Engineer: The target is a TNase-like domain-containing protein: MYKYRVDVIKVIDGDTVDVDIDLGFGVWLKKERVRLYGIDTPESRTRDLEEKKFGLLAKDFLQEALMGDKYDEVLLQTHKDEKGKFGRILGEFIVVDNAGHPTFEVELNLNDMMIERKLAVAYYGQSKDDIEEGHLKNREYLYENGTVEFEIAES

The starting nanobody, numbered sequentially along its chain, is: EVQLVESGGGVVQPGGSLRLSCAASGFIFILDAMYWYRQAAGIERELIASITSGGNTEYVDSVKGRFTISRDNSENTMYLQMNSLRAEDTGLYYCAALEMLIYGSSRYWGQGTLVTVSS

A model of the two together, with the target as the first chain:
Amino acid sequence: MYKYRVDVIKVIDGDTVDVDIDLGFGVWLKKERVRLYGIDTPESRTRDLEEKKFGLLAKDFLQEALMGDKYDEVLLQTHKDEKGKFGRILGEFIVVDNAGHPTFEVELNLNDMMIERKLAVAYYGQSKDDIEEGHLKNREYLYENGTVEFEIAES
Amino acid sequence: EVQLVESGGGVVQPGGSLRLSCAASGFIFILDAMYWYRQAAGIERELIASITSGGNTEYVDSVKGRFTISRDNSENTMYLQMNSLRAEDTGLYYCAALEMLIYGSSRYWGQGTLVTVSS
Repeated sequence: MYKYRVDVIKVIDGDTVDVDIDLGFGVWLKKERVRLYGIDTPESRTRDLEEKKFGLLAKDFLQEALMGDKYDEVLLQTHKDEKGKFGRILGEFIVVDNAGHPTFEVELNLNDMMIERKLAVAYYGQSKDDIEEGHLKNREYLYENGTVEFEIAES
Repeated sequence: EVQLVESGGGVVQPGGSLRLSCAASGFIFILDAMYWYRQAAGIERELIASITSGGNTEYVDSVKGRFTISRDNSENTMYLQMNSLRAEDTGLYYCAALEMLIYGSSRYWGQGTLVTVSS
């Protein structure tokens, strides 16, 4: 597993981000699409308006964390790199908080944080039914704690 | 409002030990990182240790091997075990925490607990 500094170009969905990857020495991999490793998020671009609400919530969290200028840098920890190809990158996004100290680098794993906040379901190869049950439990939690309102005012 | 309250400070002889606690209260999802800072008289507050909700720790060199940070996520409580204390460890010890919210983040600070290592 390797860890790279990245420039975040665009958050596409709650589990998909476009980045430029710094390989060092002025060499960059440009416009690489990364899928967040080990999680499943609701779709933000769907005709299912209930699912879309939660998909946009997951996307908003990720966009605020990666692009909101709150942290000193963004790192990408990659999984299962294919030699000579970067066709499919799976990774974990890490924001670095120096906490006001010149040498401290507190790493906050956004993939894990999305699971903790019920914005994503952990994915480790379980069945689709188990994944769907996880999403439904996450929705109940988010309604119950007031993060999301039951009112669906569509225009 | 989230509040952090430190406890466990006191007077100890060089070579002694103390255990600090930081209890968080209020409406909390999860504290993504928690920190110990210390401030000696006339010196800027310095970060000395950190721990994430996942249990990853970091220490400054001056305390490595002597101090151990830990946390109990179910109680929203962090600890600092301080062993082999030295006179230069004297200071006011602060707890801090970071909570990432869906729209933004919050940092919280405690009021501090005094540690005196007296010869």

Analyst: Every structure and binding outcome discussed here is a computational prediction, not a measurement.

Engineer: Would you expect G54A, in the binder's CDR2, to destabilise the complex?

Analyst: No, the complex is likely stabilised, and G54A is kept. Neither glycine nor alanine holds a steady contact with the target. Elsewhere, binder Thr52 settles against target Leu108, while binder Phe29 leaves target Tyr141. The contacts do not clearly explain the gain, which may be indirect.

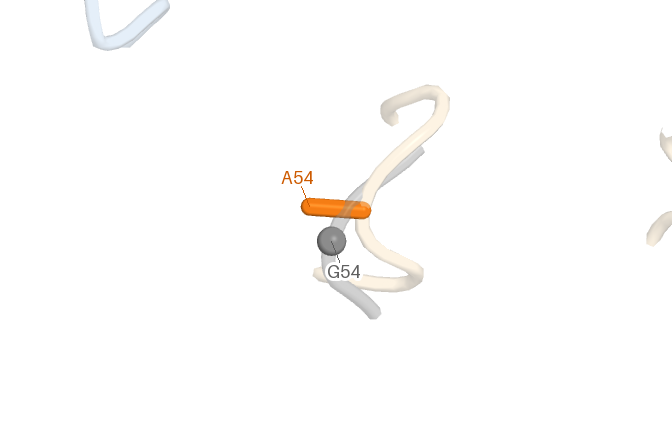
G54A, with no target residue near enough to draw; close-ups show the old side chain gray, the new one orange and target residues blue. These views use one predicted model apiece and draw its polar contacts as dashes; the text counts only contacts that most of the models share.

Engineer: Does F29S, in CDR1, weaken or strengthen the binder's grip?

Analyst: Neither; the predicted grip is essentially unchanged, so Phe29 stays. Its ring only grazes target Asn145 and Thr147, and serine makes no lasting contact, so there seems little to lose in this design.

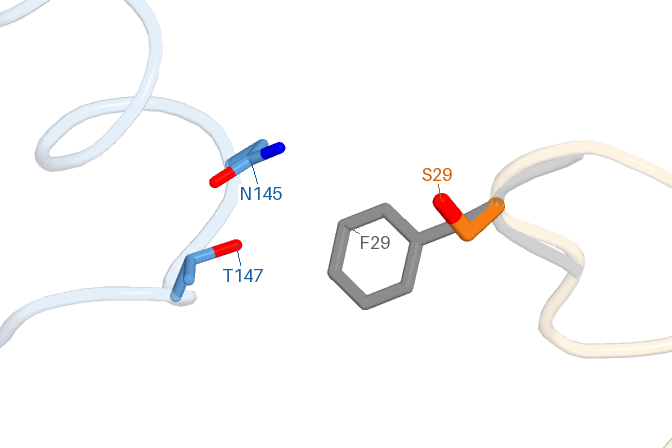
F29S beside target Asn145 and Thr147.

Engineer: Where does the S50D variant, in CDR2, stand relative to the best design so far?

Analyst: Level in predicted binding, so Ser50 remains. Aspartate keeps serine's contact with target Phe104 and adds Val106. Binder Phe29 and Ile102 gain packing elsewhere while binder Ile30 and Thr52 lose some, so the changes may cancel.

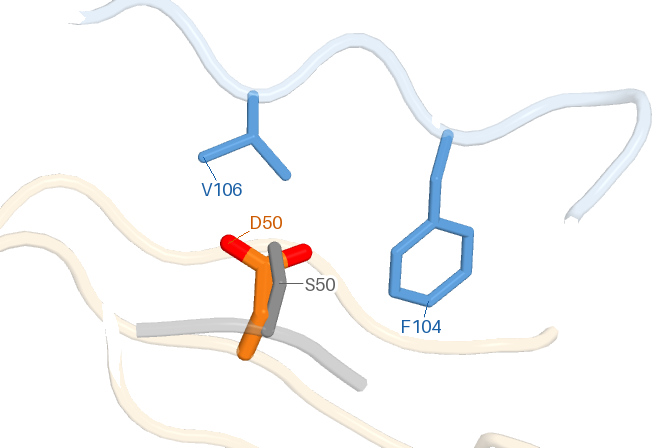
S50D with target Phe104 and Val106.

Engineer: If the best design so far acquires I30V, in CDR1, which way does binding move?

Analyst: Upward, most likely, and I30V joins G54A. Isoleucine rests against target Glu116 and Arg117, while the shorter valine touches only Glu116. Binder Phe29 now reaches target Arg117 and binder Ile102 meets target Leu119, although binder Asp32 loses target Met113. A smaller side chain may let the loop fit this helix better.

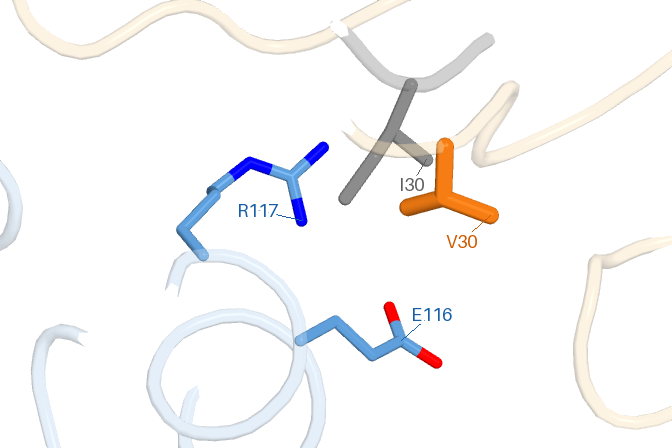
I30V with target Glu116 and Arg117.

Engineer: Would D32P, also in CDR1, destabilise the complex?

Analyst: No, it is predicted to stabilise it, and the swap is carried forward. Aspartate touches target Leu108 and forms a salt bridge with Arg117, but sits near the like charge of Glu116. Proline lies against target Leu108, Met113 and Arg117. Backbone hydrogen bonds also appear from binder Ile28 to target Tyr141 and from binder Val30 to target Arg117. Removing the repulsion and stiffening the loop plausibly outweigh the losses, which include the salt bridge and binder Tyr103's hydrogen bond to target Asp60.

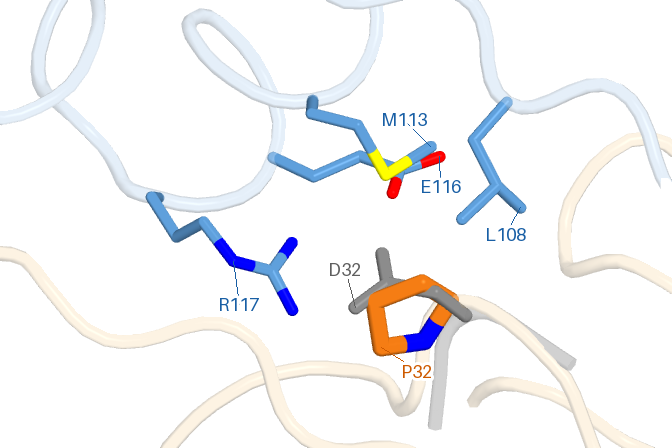
D32P among target Leu108, Met113, Glu116 and Arg117.

Engineer: Does G104R, in CDR3, loosen or tighten the grip?

Analyst: Neither, by prediction, so Gly104 stays. Arginine, like glycine, only brushes target Glu64, forming no salt bridge despite the opposite charge. Binder Tyr103 regains its bond to target Asp60 without evident benefit.

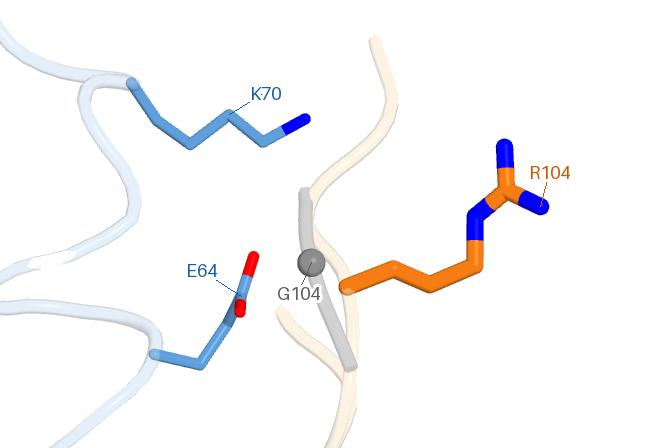
G104R with target Glu64 and Lys70.

Engineer: How does the CDR3 variant I102R compare with the best design so far?

Analyst: It falls behind in predicted binding and is dropped. Isoleucine leans on target Thr147, whereas arginine finds no steady partner. Binder Glu99 gains a salt bridge with target Arg117, but binder Val30 loses target Glu116. The lost packing seems to matter more than the new charge pair.

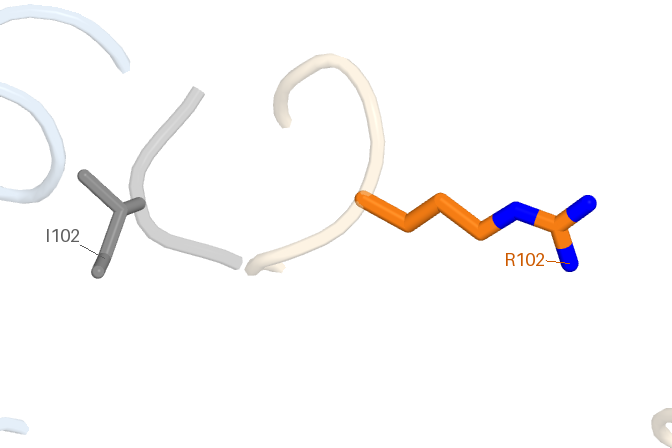
I102R, with the old binder laid onto the new pose and no target residue near enough to draw.

Engineer: Suppose CDR1 acquires I28Q. Which direction does binding take?

Analyst: It probably stays flat, and Ile28 remains. Glutamine keeps the backbone hydrogen bond to target Tyr141 and replaces packing against target Asn145 with hydrogen bonds, while binder Val30 slips off target Glu116. Polar groups must shed water to pair up, which may leave little net gain.

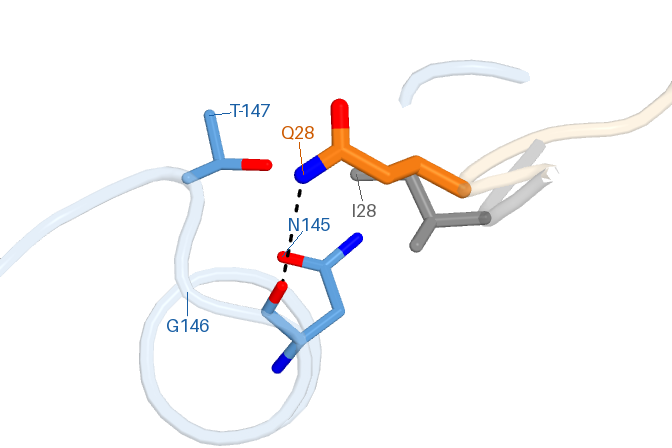
I28Q beside target Asn145, Gly146 and Thr147.

Engineer: Would you expect Y35R, in CDR1, to make the complex less stable?

Analyst: Yes, it is likely destabilised, so Tyr35 stays. Tyrosine hydrogen-bonds to target Asp97 and rests on Ala99. Arginine keeps the Ala99 contact and forms a salt bridge with Asp97, so the contacts alone do not explain the decline. Binder Arg107 already pairs with that aspartate, and another positive charge may be a poor exchange for a rigid ring.

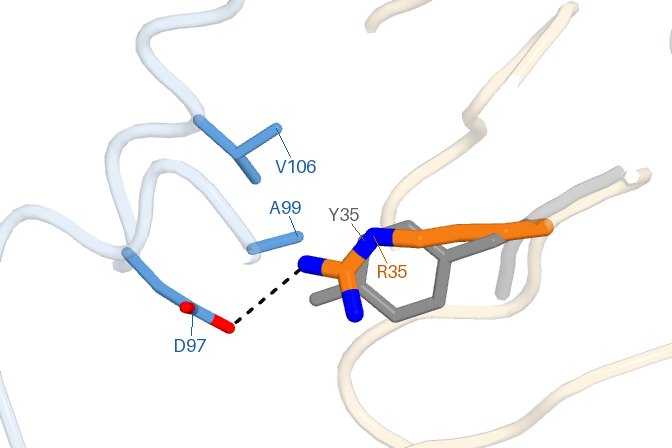
Y35R with target Asp97, Ala99 and Val106.

Engineer: Is the grip weaker or stronger with S53H, in CDR2?

Analyst: The modelled grip is about the same, and Ser53 is retained. Both residues hydrogen-bond to target Glu116. Histidine also presses against it, but binder Pro32 loses contact with target Arg117, perhaps offsetting that gain.

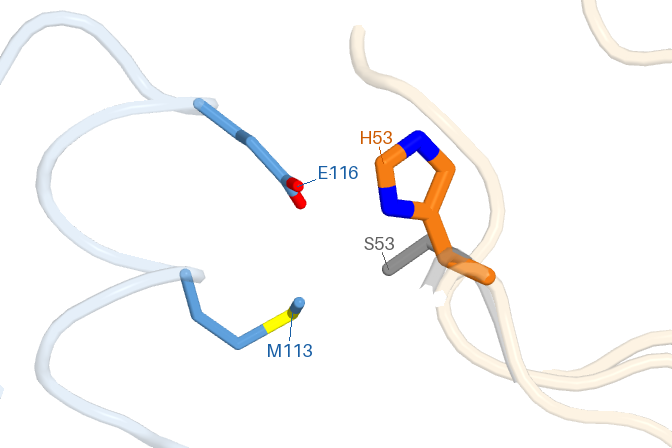
S53H with target Met113 and Glu116.

Engineer: Where does E58L, also in CDR2, stand against the best design so far?

Analyst: Level, as predicted binding goes, so Glu58 stays. Glutamate lies along target Phe104 and Glu105 and hydrogen-bonds to the backbone of Glu105 and Val106. Leucine gives up those bonds and nestles against Phe104 and Val106. Nonpolar contact apparently compensates on this target loop.

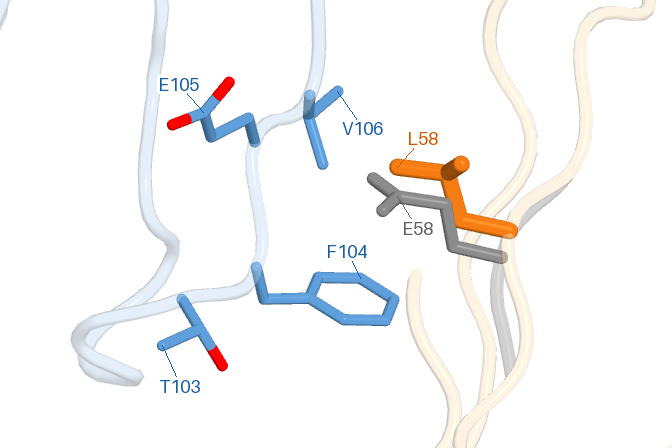
E58L with target Thr103, Phe104, Glu105 and Val106.

Engineer: Which way would binding move with T52K in CDR2?

Analyst: Sharply downward, most likely, and the swap is rejected. Threonine only skims target Val106, Glu107 and Leu108. Lysine contacts Val106 and hydrogen-bonds to the Glu107 backbone, which does not account for so large a drop. One possibility is the cost of confining a long, charged side chain beside nonpolar residues without a salt bridge.

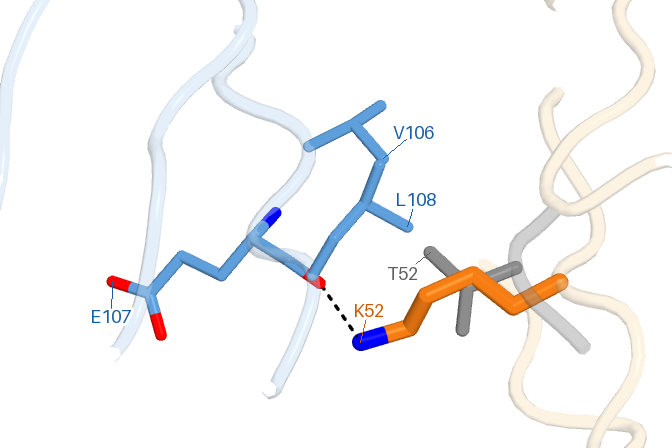
T52K with target Val106, Glu107 and Leu108.

Engineer: Does I28V, in CDR1, destabilise the complex?

Analyst: No, stability likely stays the same, and Ile28 is kept. Valine preserves both the backbone bond to target Tyr141 and the packing against Asn145. Since glutamine is tolerated too, the backbone may matter more here than the side chain.

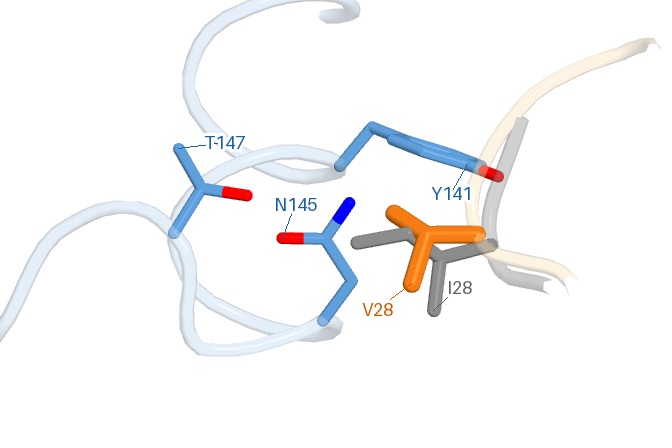
I28V with target Tyr141, Asn145 and Thr147.

Engineer: Does G104P, in CDR3, strengthen or weaken the hold on the target?

Analyst: It is predicted to weaken it, so Gly104 remains. Proline loses glycine's faint contact with target Glu64. Binder Glu99 gains a salt bridge with target Arg117, but binder Pro32 loses that arginine, and binder Ile28 and Phe29 lose their contacts with target Tyr141. As arginine is tolerated here, proline's restricted backbone may be shifting the pose at CDR1's expense.

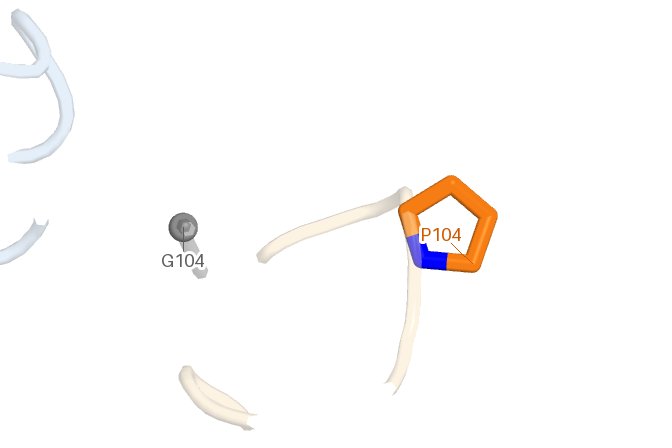
G104P, with the old binder laid onto the new pose and no target residue near enough to draw.

Engineer: Where does I102D, in CDR3, place relative to the best design so far?

Analyst: Behind it in computed binding, so Ile102 stays. Aspartate loses isoleucine's contact with target Thr147. Binder Glu99 again pairs with target Arg117, while binder Val30 and Pro32 let go of it, and Val30 also leaves target Glu116. Both charges fare worse, suggesting that this position prefers a nonpolar side chain.

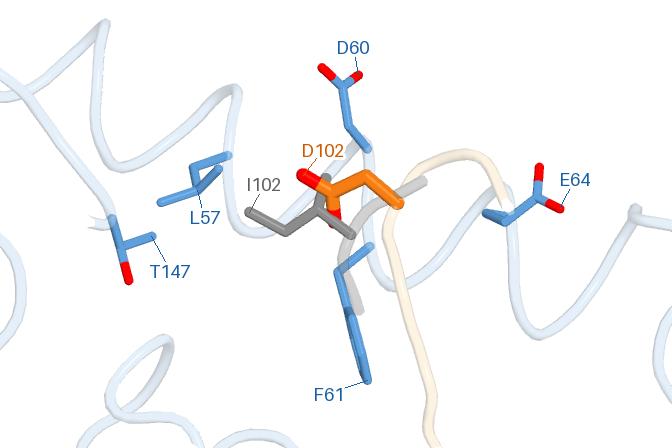
I102D with target Leu57, Asp60, Phe61, Glu64 and Thr147.

Engineer: If CDR2 acquires T52I, where does binding go?

Analyst: Probably nowhere, and Thr52 remains. Isoleucine turns threonine's light touch into packing against target Leu108, but binder Glu58 loses its bond to the backbone of target Glu105. Some added bulk fits, which points to charge or length as lysine's difficulty.

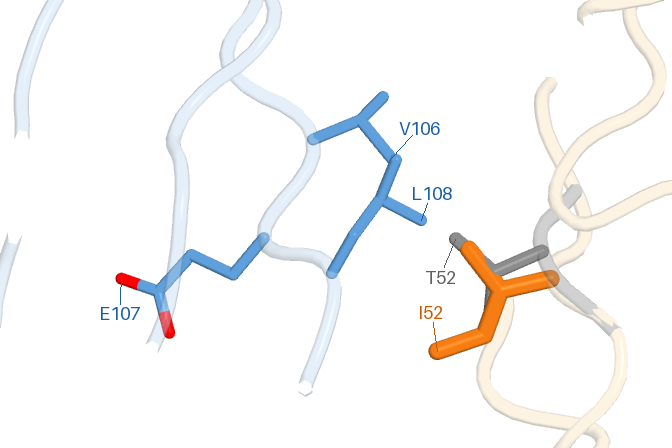
T52I with target Val106, Glu107 and Leu108.

Engineer: Which design is best overall?

Analyst: The one carrying G54A, I30V and D32P. It is predicted to bind far better than the start, with a confidently modelled interface: EVQLVESGGGVVQPGGSLRLSCAASGFIFVLPAMYWYRQAAGIERELIASITSAGNTEYVDSVKGRFTISRDNSENTMYLQMNSLRAEDTGLYYCAALEMLIYGSSRYWGQGTLVTVSS

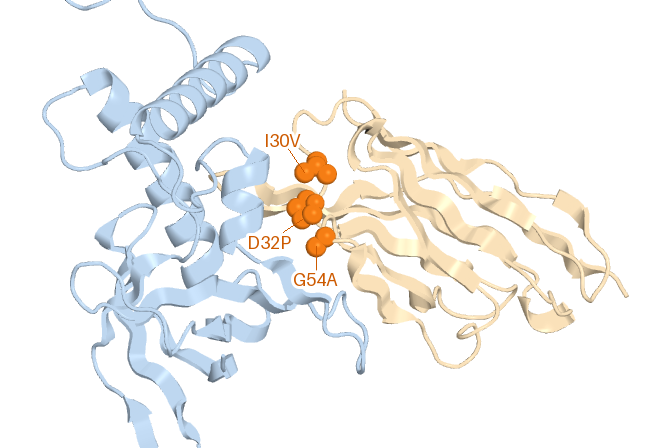
The whole final complex, with the target pale blue, the binder pale orange and side chains that differ from the start as orange spheres.

Engineer: What does this target want from a binder?

Analyst: The predictions favor compact, nonpolar residues, binder Val30 and Pro32, against the target helix bearing Met113, Glu116 and Arg117. Beside them, binder Phe29 and the backbone of Ile28 engage target Tyr141. In CDR2, they favor alanine over glycine at 54, an uncharged residue at 52, and a hydrogen-bond partner for target Glu116 at 53.

They also prefer binder Tyr35 to arginine at target Asp97, and nonpolar Ile102 at target Thr147. Binder Leu47, Ser50, Glu58 and Val60 surround target Phe104, with some latitude at 50 and 58. Binder Tyr37 bonds to the backbone of target Ala99, Arg107 pairs with target Asp97, and Met100 sits among target Phe61, Tyr71 and Met113, though no swap tests these positions.

The predictions argue against lysine at binder position 52 above all, and against either charge at 102 or proline at 104. An added salt bridge or hydrogen bond does not by itself improve predicted binding, particularly when CDR1 loses contact in exchange.